Researcher: The target is 30S ribosomal protein S24e from the DPANN group.

Target sequence: MTHKKGDKVFILSEDLSLEIIVSGIHNIGDRKEVELRVKTGEGDKERIETYALNYFGAEARITENVLVGLYTSPSGVDYHVGSNGVSLTYTAPRKYLILREKLYDKIMLERKLSHEKNL

Starting binder: NRRARETVRAFEREAKRRGVPGLSVEAVVEDGEFEGLWLSYPLKADPDMVRTPNIPGSRPPDEVVDEAIRAIQNN

Computed backbone of the complex, before any changes:
Amino acid sequence: MTHKKGDKVFILSEDLSLEIIVSGIHNIGDRKEVELRVKTGEGDKERIETYALNYFGAEARITENVLVGLYTSPSGVDYHVGSNGVSLTYTAPRKYLILREKLYDKIMLERKLSHEKNL
Amino acid sequence: NRRARETVRAFEREAKRRGVPGLSVEAVVEDGEFEGLWLSYPLKADPDMVRTPNIPGSRPPDEVVDEAIRAIQNN
């Protein structure tokens, strides 16, 4: 998924709700260093952890079952996505939903409306 | 977006021809521009896990498709 600073990705299952924020993108010579903030839980139980993707092919283990890494081509050549963008690769259980913010917002709205009809 | 549709169709044809399994593909278009192919494919080491790269699309469709197929096969 291609991202700019401030972009959000949501990873959902029955037991898990992760919000991943691309909190920084830094160009260091011909490579990118990316900062991630990962939010879990809500309200007083909200936890925030920070990760750095700061070497070629870097990956961070967000949870036991979720990895986020810099995209690299099969030939090992980095692709530039412009000065302000980065391409990320997600690895997670097949049953998890990986959603861009716009789709996440749409799904949450649909769930809210469906719940209200059932009241 | 013609480039996005062309690239997805070319990918689906090539994936079928090579017998590449268990795929999900979506063309990502932002602000009217084809950004890339968002793939989802099972890991060889653990088929209950999927990997979801975004293959950058600002290239000829054949290059995007070849890279996508190689990513899956080299997984």

Modeller: All structures and changes in binding described here are computed predictions, not laboratory measurements.

Researcher: What do E26G, V28Y and I55V do to the binder?

Modeller: The modelled interface is about as good as before. In the binder's first strand, G26 gives up the salt bridge to target R100, while Y28 settles against that arginine, perhaps compensating. V55 touches target Y71 as isoleucine does. The starting binder remains the best design so far.

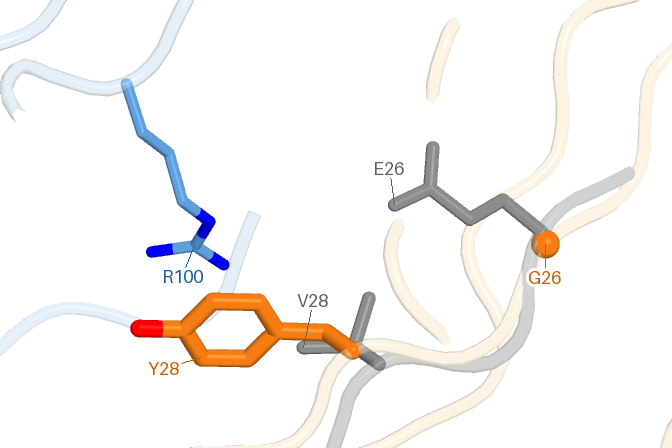
V28Y and E26G near target R100, with old side chains gray, new ones orange and target residues blue. The close-ups each come from a single predicted structure, whose polar contacts are dashed; the text follows the consensus of the predictions, so the two can differ.

Researcher: What about E35D, M49V and A71V?

Modeller: The modelled interaction gets stronger. In the second strand, the shorter D35 hydrogen-bonds to target T2, which glutamate only grazes. The binder's helical V71 reaches target Y71 and P74, while V49 loosens its contact with target T91, A92 and P93. No edit can be credited alone, and all carry forward.

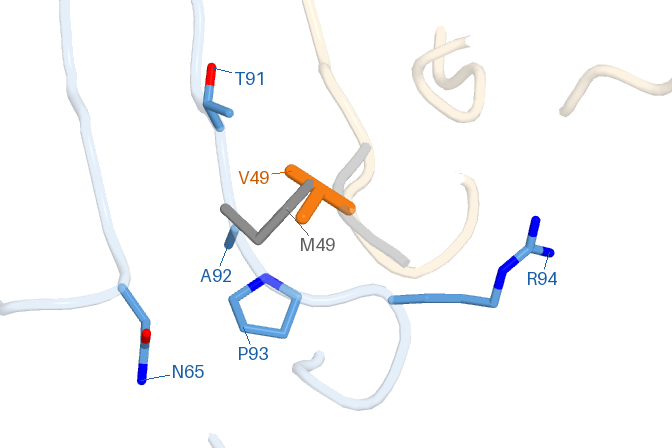
M49V beside target T91, A92, P93 and R94.

Researcher: And E26D with E67M?

Modeller: The modelled interface deteriorates sharply, so neither is kept. D26 loses the salt bridge to target R100. On the binder's second helix, E67 hydrogen-bonds to target Y71 and lies against S73 and P74; methionine, lacking the carboxylate, makes no lasting contact.

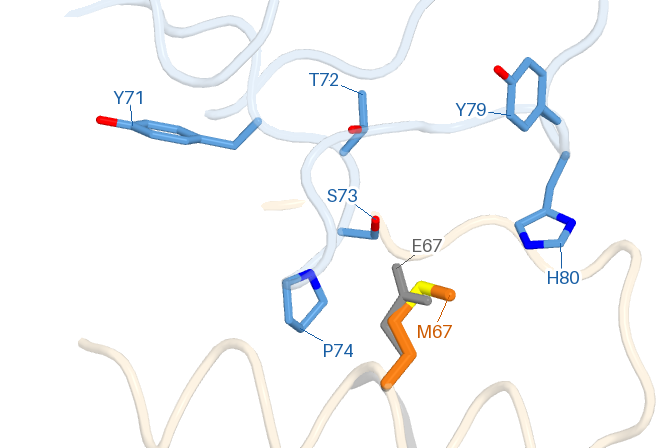
E67M near target Y71, S73 and P74.

Researcher: How do P42W and V49M fare?

Modeller: They improve the modelled interface, giving a new best design so far. W42 rests against target R94, which proline hardly reaches, and a broad aromatic ring suits arginine's flat, charged end. The restored M49 again covers target A92 and P93. Either edit or both could be responsible.

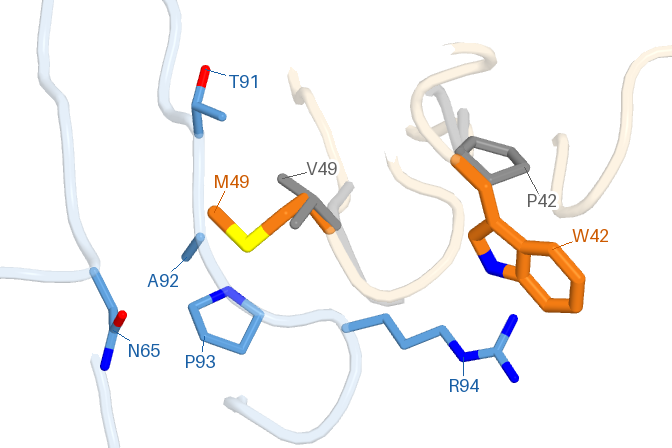
V49M and P42W with target A92, P93 and R94.

Researcher: What follows from V28I, W42D and R59K?

Modeller: A weaker modelled interaction, and the edits are dropped. I28 shifts from target M1 to R100, and the loop residue K59 keeps arginine's contact with target Y79. D42 forms a salt bridge with target R94, but that may not replace tryptophan's broad contact.

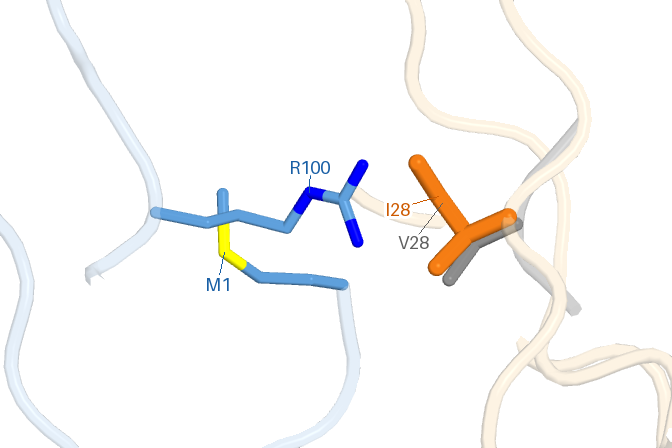
V28I with target M1 and R100.

Researcher: Take R51M, P53D and E67M.

Modeller: The modelled interface deteriorates so much that the binder cannot be placed reliably. The edits remove the binder's R51 side chain, which hydrogen-bonds to target T91, its P53 ring against target Y71 and T89, and its E67 bond to target Y71. Any of these losses could matter, and the variant is discarded.

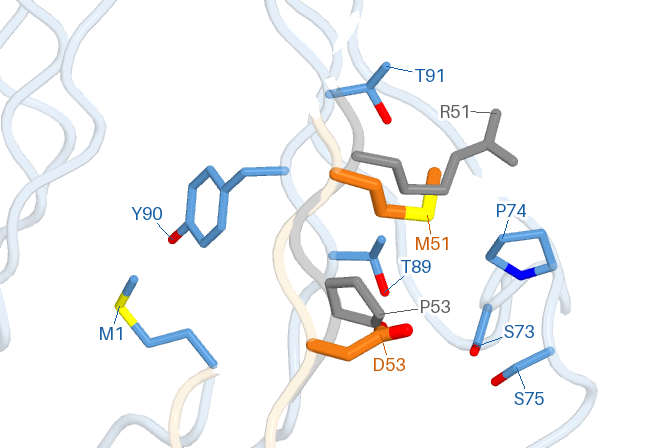
R51M and P53D near target T89, Y90 and T91.

Researcher: What happens with M49D, T52H and P53S?

Modeller: The modelled interaction gets much weaker, so these third-strand edits go too. H52 keeps the backbone pairing with target Y90 and adds contact with I98. However, D49 leaves target A92 and P93 for T91, and S53 only brushes target Y71 and T89. Small polar side chains probably cover these surfaces poorly.

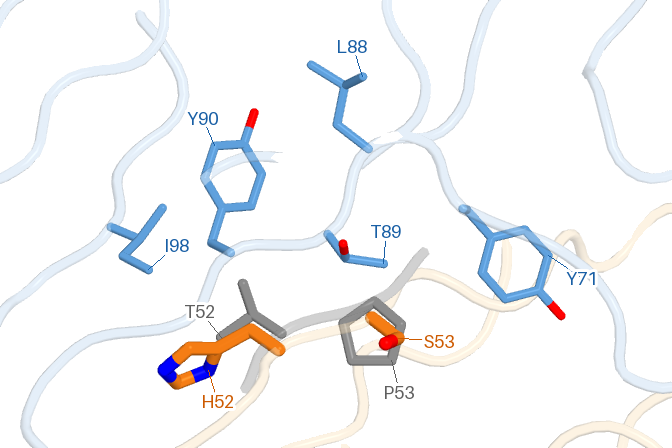
T52H and P53S with target Y71, T89, Y90 and I98.

Researcher: How about D35E and W42P?

Modeller: These reversions weaken the modelled interaction and are not kept. E35 loses the hydrogen bonds to target T2, and P42 scarcely meets target R94. New salt bridges from binder E30 to target R100 and K102 do not make up the difference.

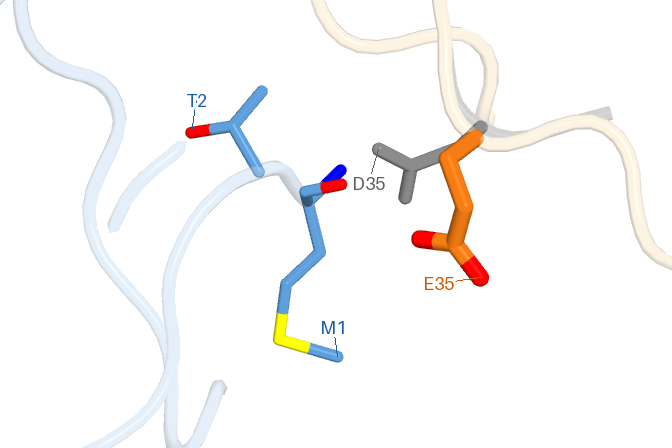
D35E beside target M1 and T2.

Researcher: What do V50E, R51Y and E67L give?

Modeller: A far poorer modelled interface, with no dependable placement, so nothing carries forward. Binder V50 pairs with the backbone of target A92 and leans on R94. Glutamate might seem to suit that arginine, but the accompanying edits remove the side chains that bond to target T91 and Y71, obscuring its effect.

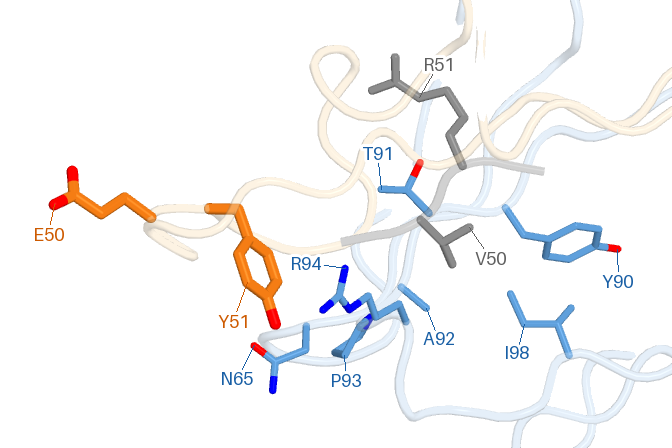
V50E and R51Y, overlaid on the earlier design's pose, near target T91, A92 and R94.

Researcher: And D35Y with D48Y?

Modeller: The modelled interface deteriorates, and both are dropped. In the binder's loop, Y48 keeps the backbone bond to target R94, which needs no particular side chain. Y35 loses aspartate's hydrogen bonds to target T2, the likelier cause.

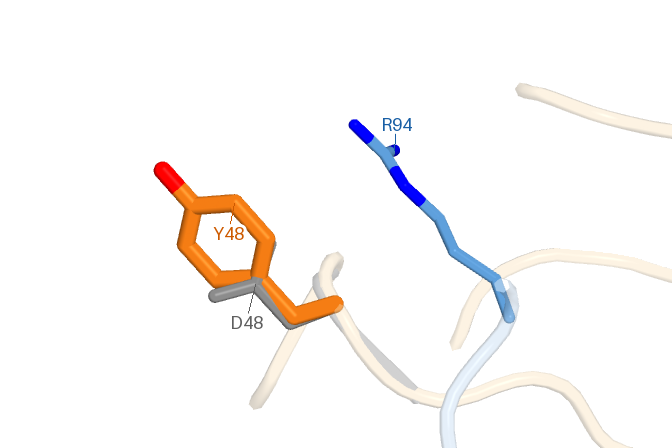
D48Y beside target R94.

Researcher: What is the effect of E26D and P53I?

Modeller: The modelled interaction gets weaker, so neither stays. D26 keeps the salt bridge to target R100 this time, and I53 still meets target Y71 and T89. Those contacts don't explain the result, though nearby hydrogen bonds to target Y90 and R94 disappear.

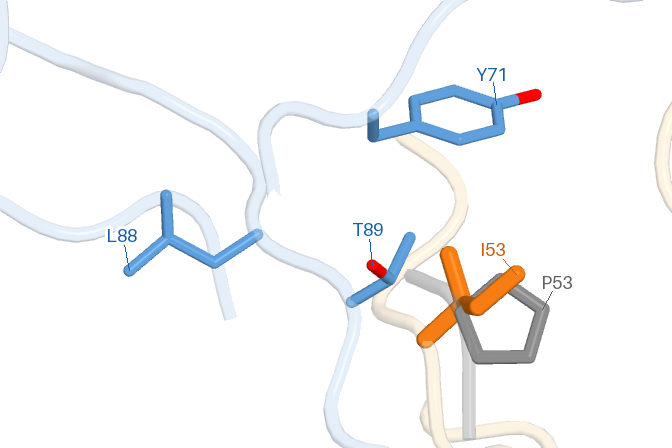
P53I with target Y71, L88 and T89.

Researcher: Consider P47D and R51W.

Modeller: The modelled interface deteriorates severely, leaving the binder's position uncertain, and the pair is discarded. Binder P47 bonds to target R94 through its backbone, which aspartate could also do in principle. Tryptophan's rigid bulk may be a poor substitute for arginine's flexible reach across target T89 to T91.

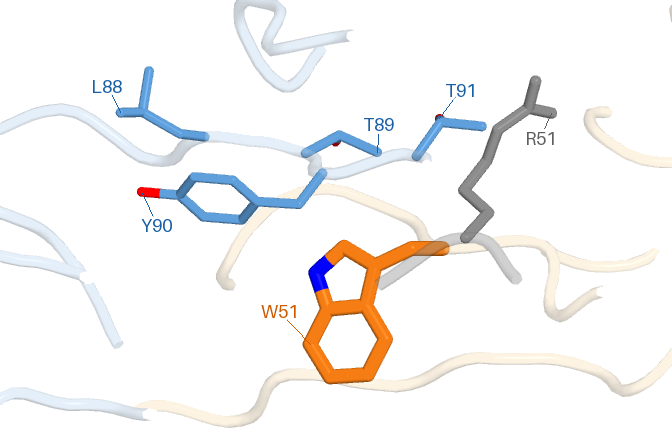
R51W, overlaid on the earlier design's pose, near target T89 and T91.

Researcher: Where do T52V, R59L and R70L lead?

Modeller: To a stronger modelled interaction, and this becomes the best design so far. V52 keeps the backbone pairing with target Y90 and trades threonine's extra hydrogen bond for nonpolar contact with that residue. L59 and L70 take over the arginines' contacts with target Y79 and P74, respectively, and those rings plausibly suit leucine. Binder N54 also gains a hydrogen bond to target H3. The edits' separate shares are unknown.

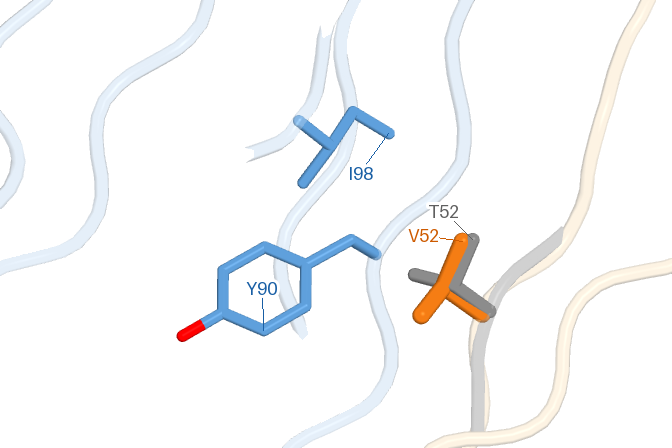
T52V with target Y90 and I98.

Researcher: What about R51A, N54Y and E67K?

Modeller: The modelled interaction gets far weaker, with no trustworthy arrangement of the complex, so none is retained. Alanine cannot reach target T91 as arginine does. Tyrosine replaces the compact N54, which bonds to target H3 and L88, and lysine reverses the charge beside target Y71 and S73.

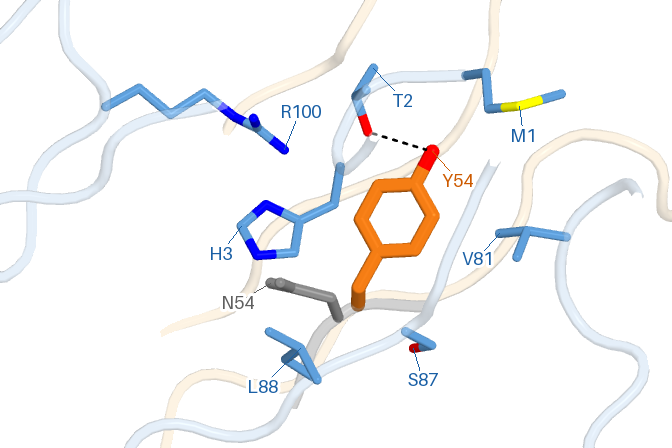
N54Y near target M1, H3 and L88.

Researcher: How does the binder respond to L37W and N54V?

Modeller: Its modelled interface deteriorates, and both edits are dropped. W37, like leucine, only skims target M1. V54 keeps the backbone pairing with target L88 and adds contact with Y90, but lacks the amide for side-chain hydrogen bonds to target H3 and L88, which may explain the decline.

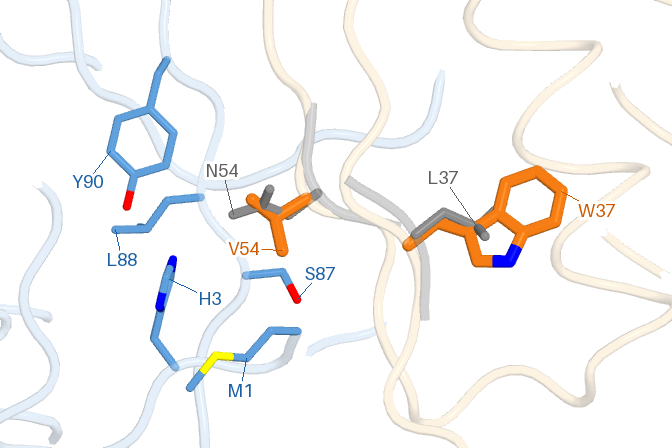
N54V and L37W with target M1, H3, L88 and Y90.

Researcher: And M49F, I55F and L59A?

Modeller: The modelled interface becomes much poorer, without a reliable placement, so they are left behind. The phenylalanines might crowd the sites where binder M49 meets target A92 and P93 and binder I55 meets target Y71. Alanine offers target Y79 less surface than leucine.

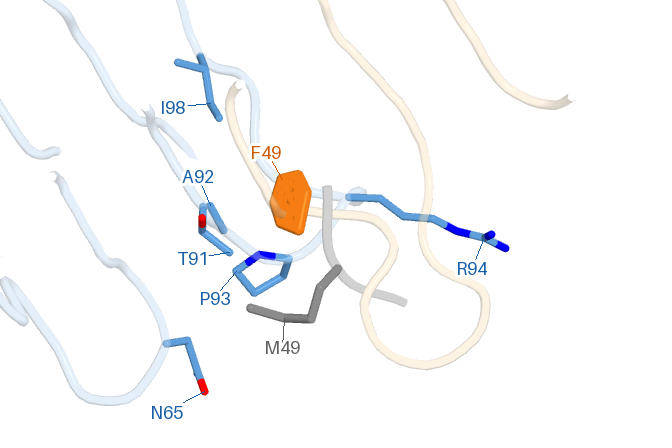
M49F, overlaid on the earlier design's pose, near target A92 and P93.

Researcher: What comes of D35N and E67Y?

Modeller: The modelled interaction weakens greatly, and neither carries forward. N35 still bonds to target T2, but its backbone pairing moves there from M1. Y67 lies against target S73 and P74 without glutamate's hydrogen bonds to target Y71 and S73, suggesting that bulk cannot replace them.

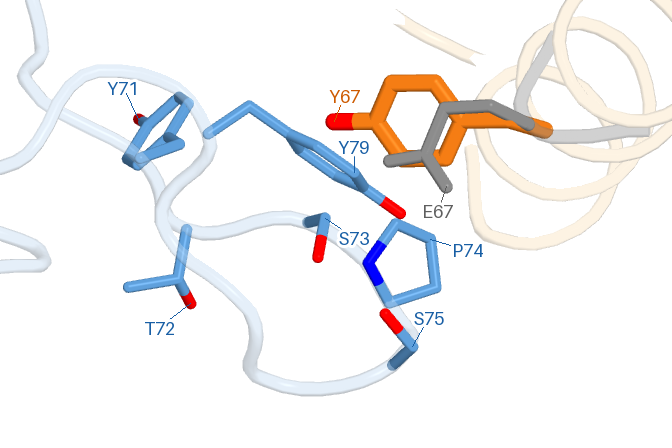
E67Y with target Y71, S73 and P74.

Researcher: What do D35E and W42P do in the current background?

Modeller: Here the modelled interface deteriorates steeply, so they are dropped again. P42 does contact target R94, but E35 loses the bonds to the backbone of target M1 and T2, and binder N54 lets go of target H3. The hold on the target's N-terminus appears to loosen.

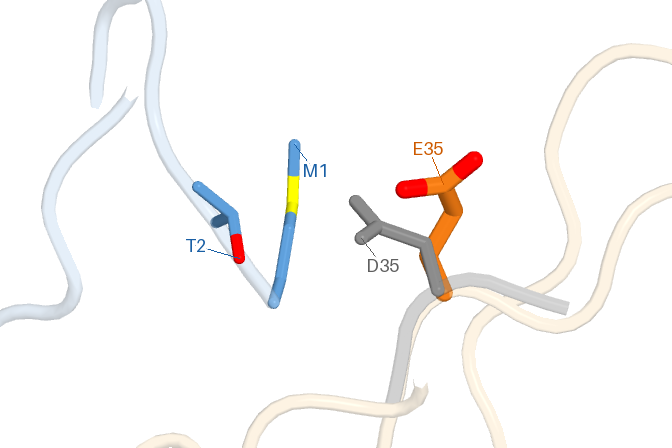
D35E with target M1 and T2.

Researcher: And R51K with E67N?

Modeller: The modelled interaction gets weaker, so neither is kept. N67 preserves the hydrogen bonds to target Y71 and S73. K51 still lies against target T89 but loses the bond to T91. Retaining similar chemistry may be why the decline is milder than in other variants at these positions.

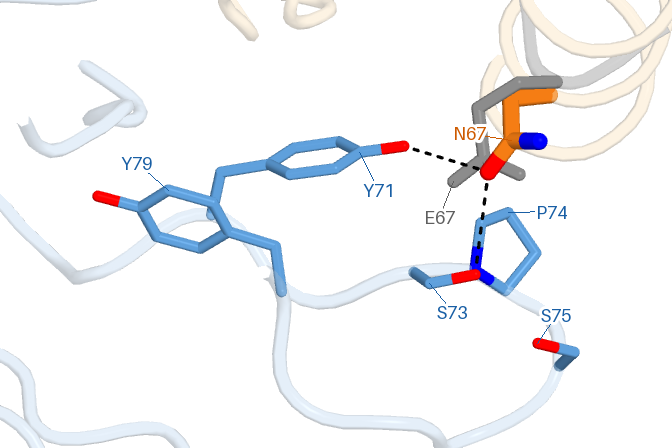
E67N with target Y71, S73 and P74.

Researcher: Which design is best overall?

Modeller: The one carrying E35D, P42W, T52V, R59L, R70L and A71V, with M49 restored. Its modelled interface is far better than the starting one and is predicted with confidence.

Final binder: NRRARETVRAFEREAKRRGVPGLSVEAVVEDGEFDGLWLSYWLKADPDMVRVPNIPGSLPPDEVVDEAILVIQNN

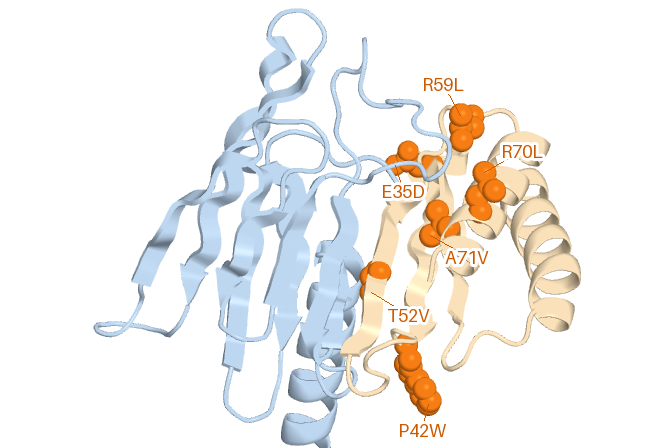
The final complex, with the target pale blue, the binder pale orange and side chains that differ from the start as orange spheres.

Researcher: What does this target want from a binder?

Modeller: The predictions favor a binder strand that pairs with the target's backbone at L88, Y90 and A92, continuing to R94. Along it they favor methionine at 49 over target A92 and P93, valines at 50 and 52, arginine at 51 for target T91, proline at 53 against target Y71, and asparagine at 54 for target H3 and L88.

Around that strand, they favor a short aspartate at 35 for the target's N-terminus, tryptophans at 38 and 42 against target Y90 and R94, respectively, and glutamate at 67 bonding to target Y71 and S73. Aliphatic side chains at binder positions 59, 70 and 71 suit target Y79, P74 and Y71.

They disfavor replacing the binder's D35, R51, N54 or E67, especially with side chains that cannot keep their hydrogen bonds, and putting small polar residues at 49 or 53. Added salt bridges do not guarantee a better modelled interface. Because every variant combines edits, each preference for a single position remains an inference.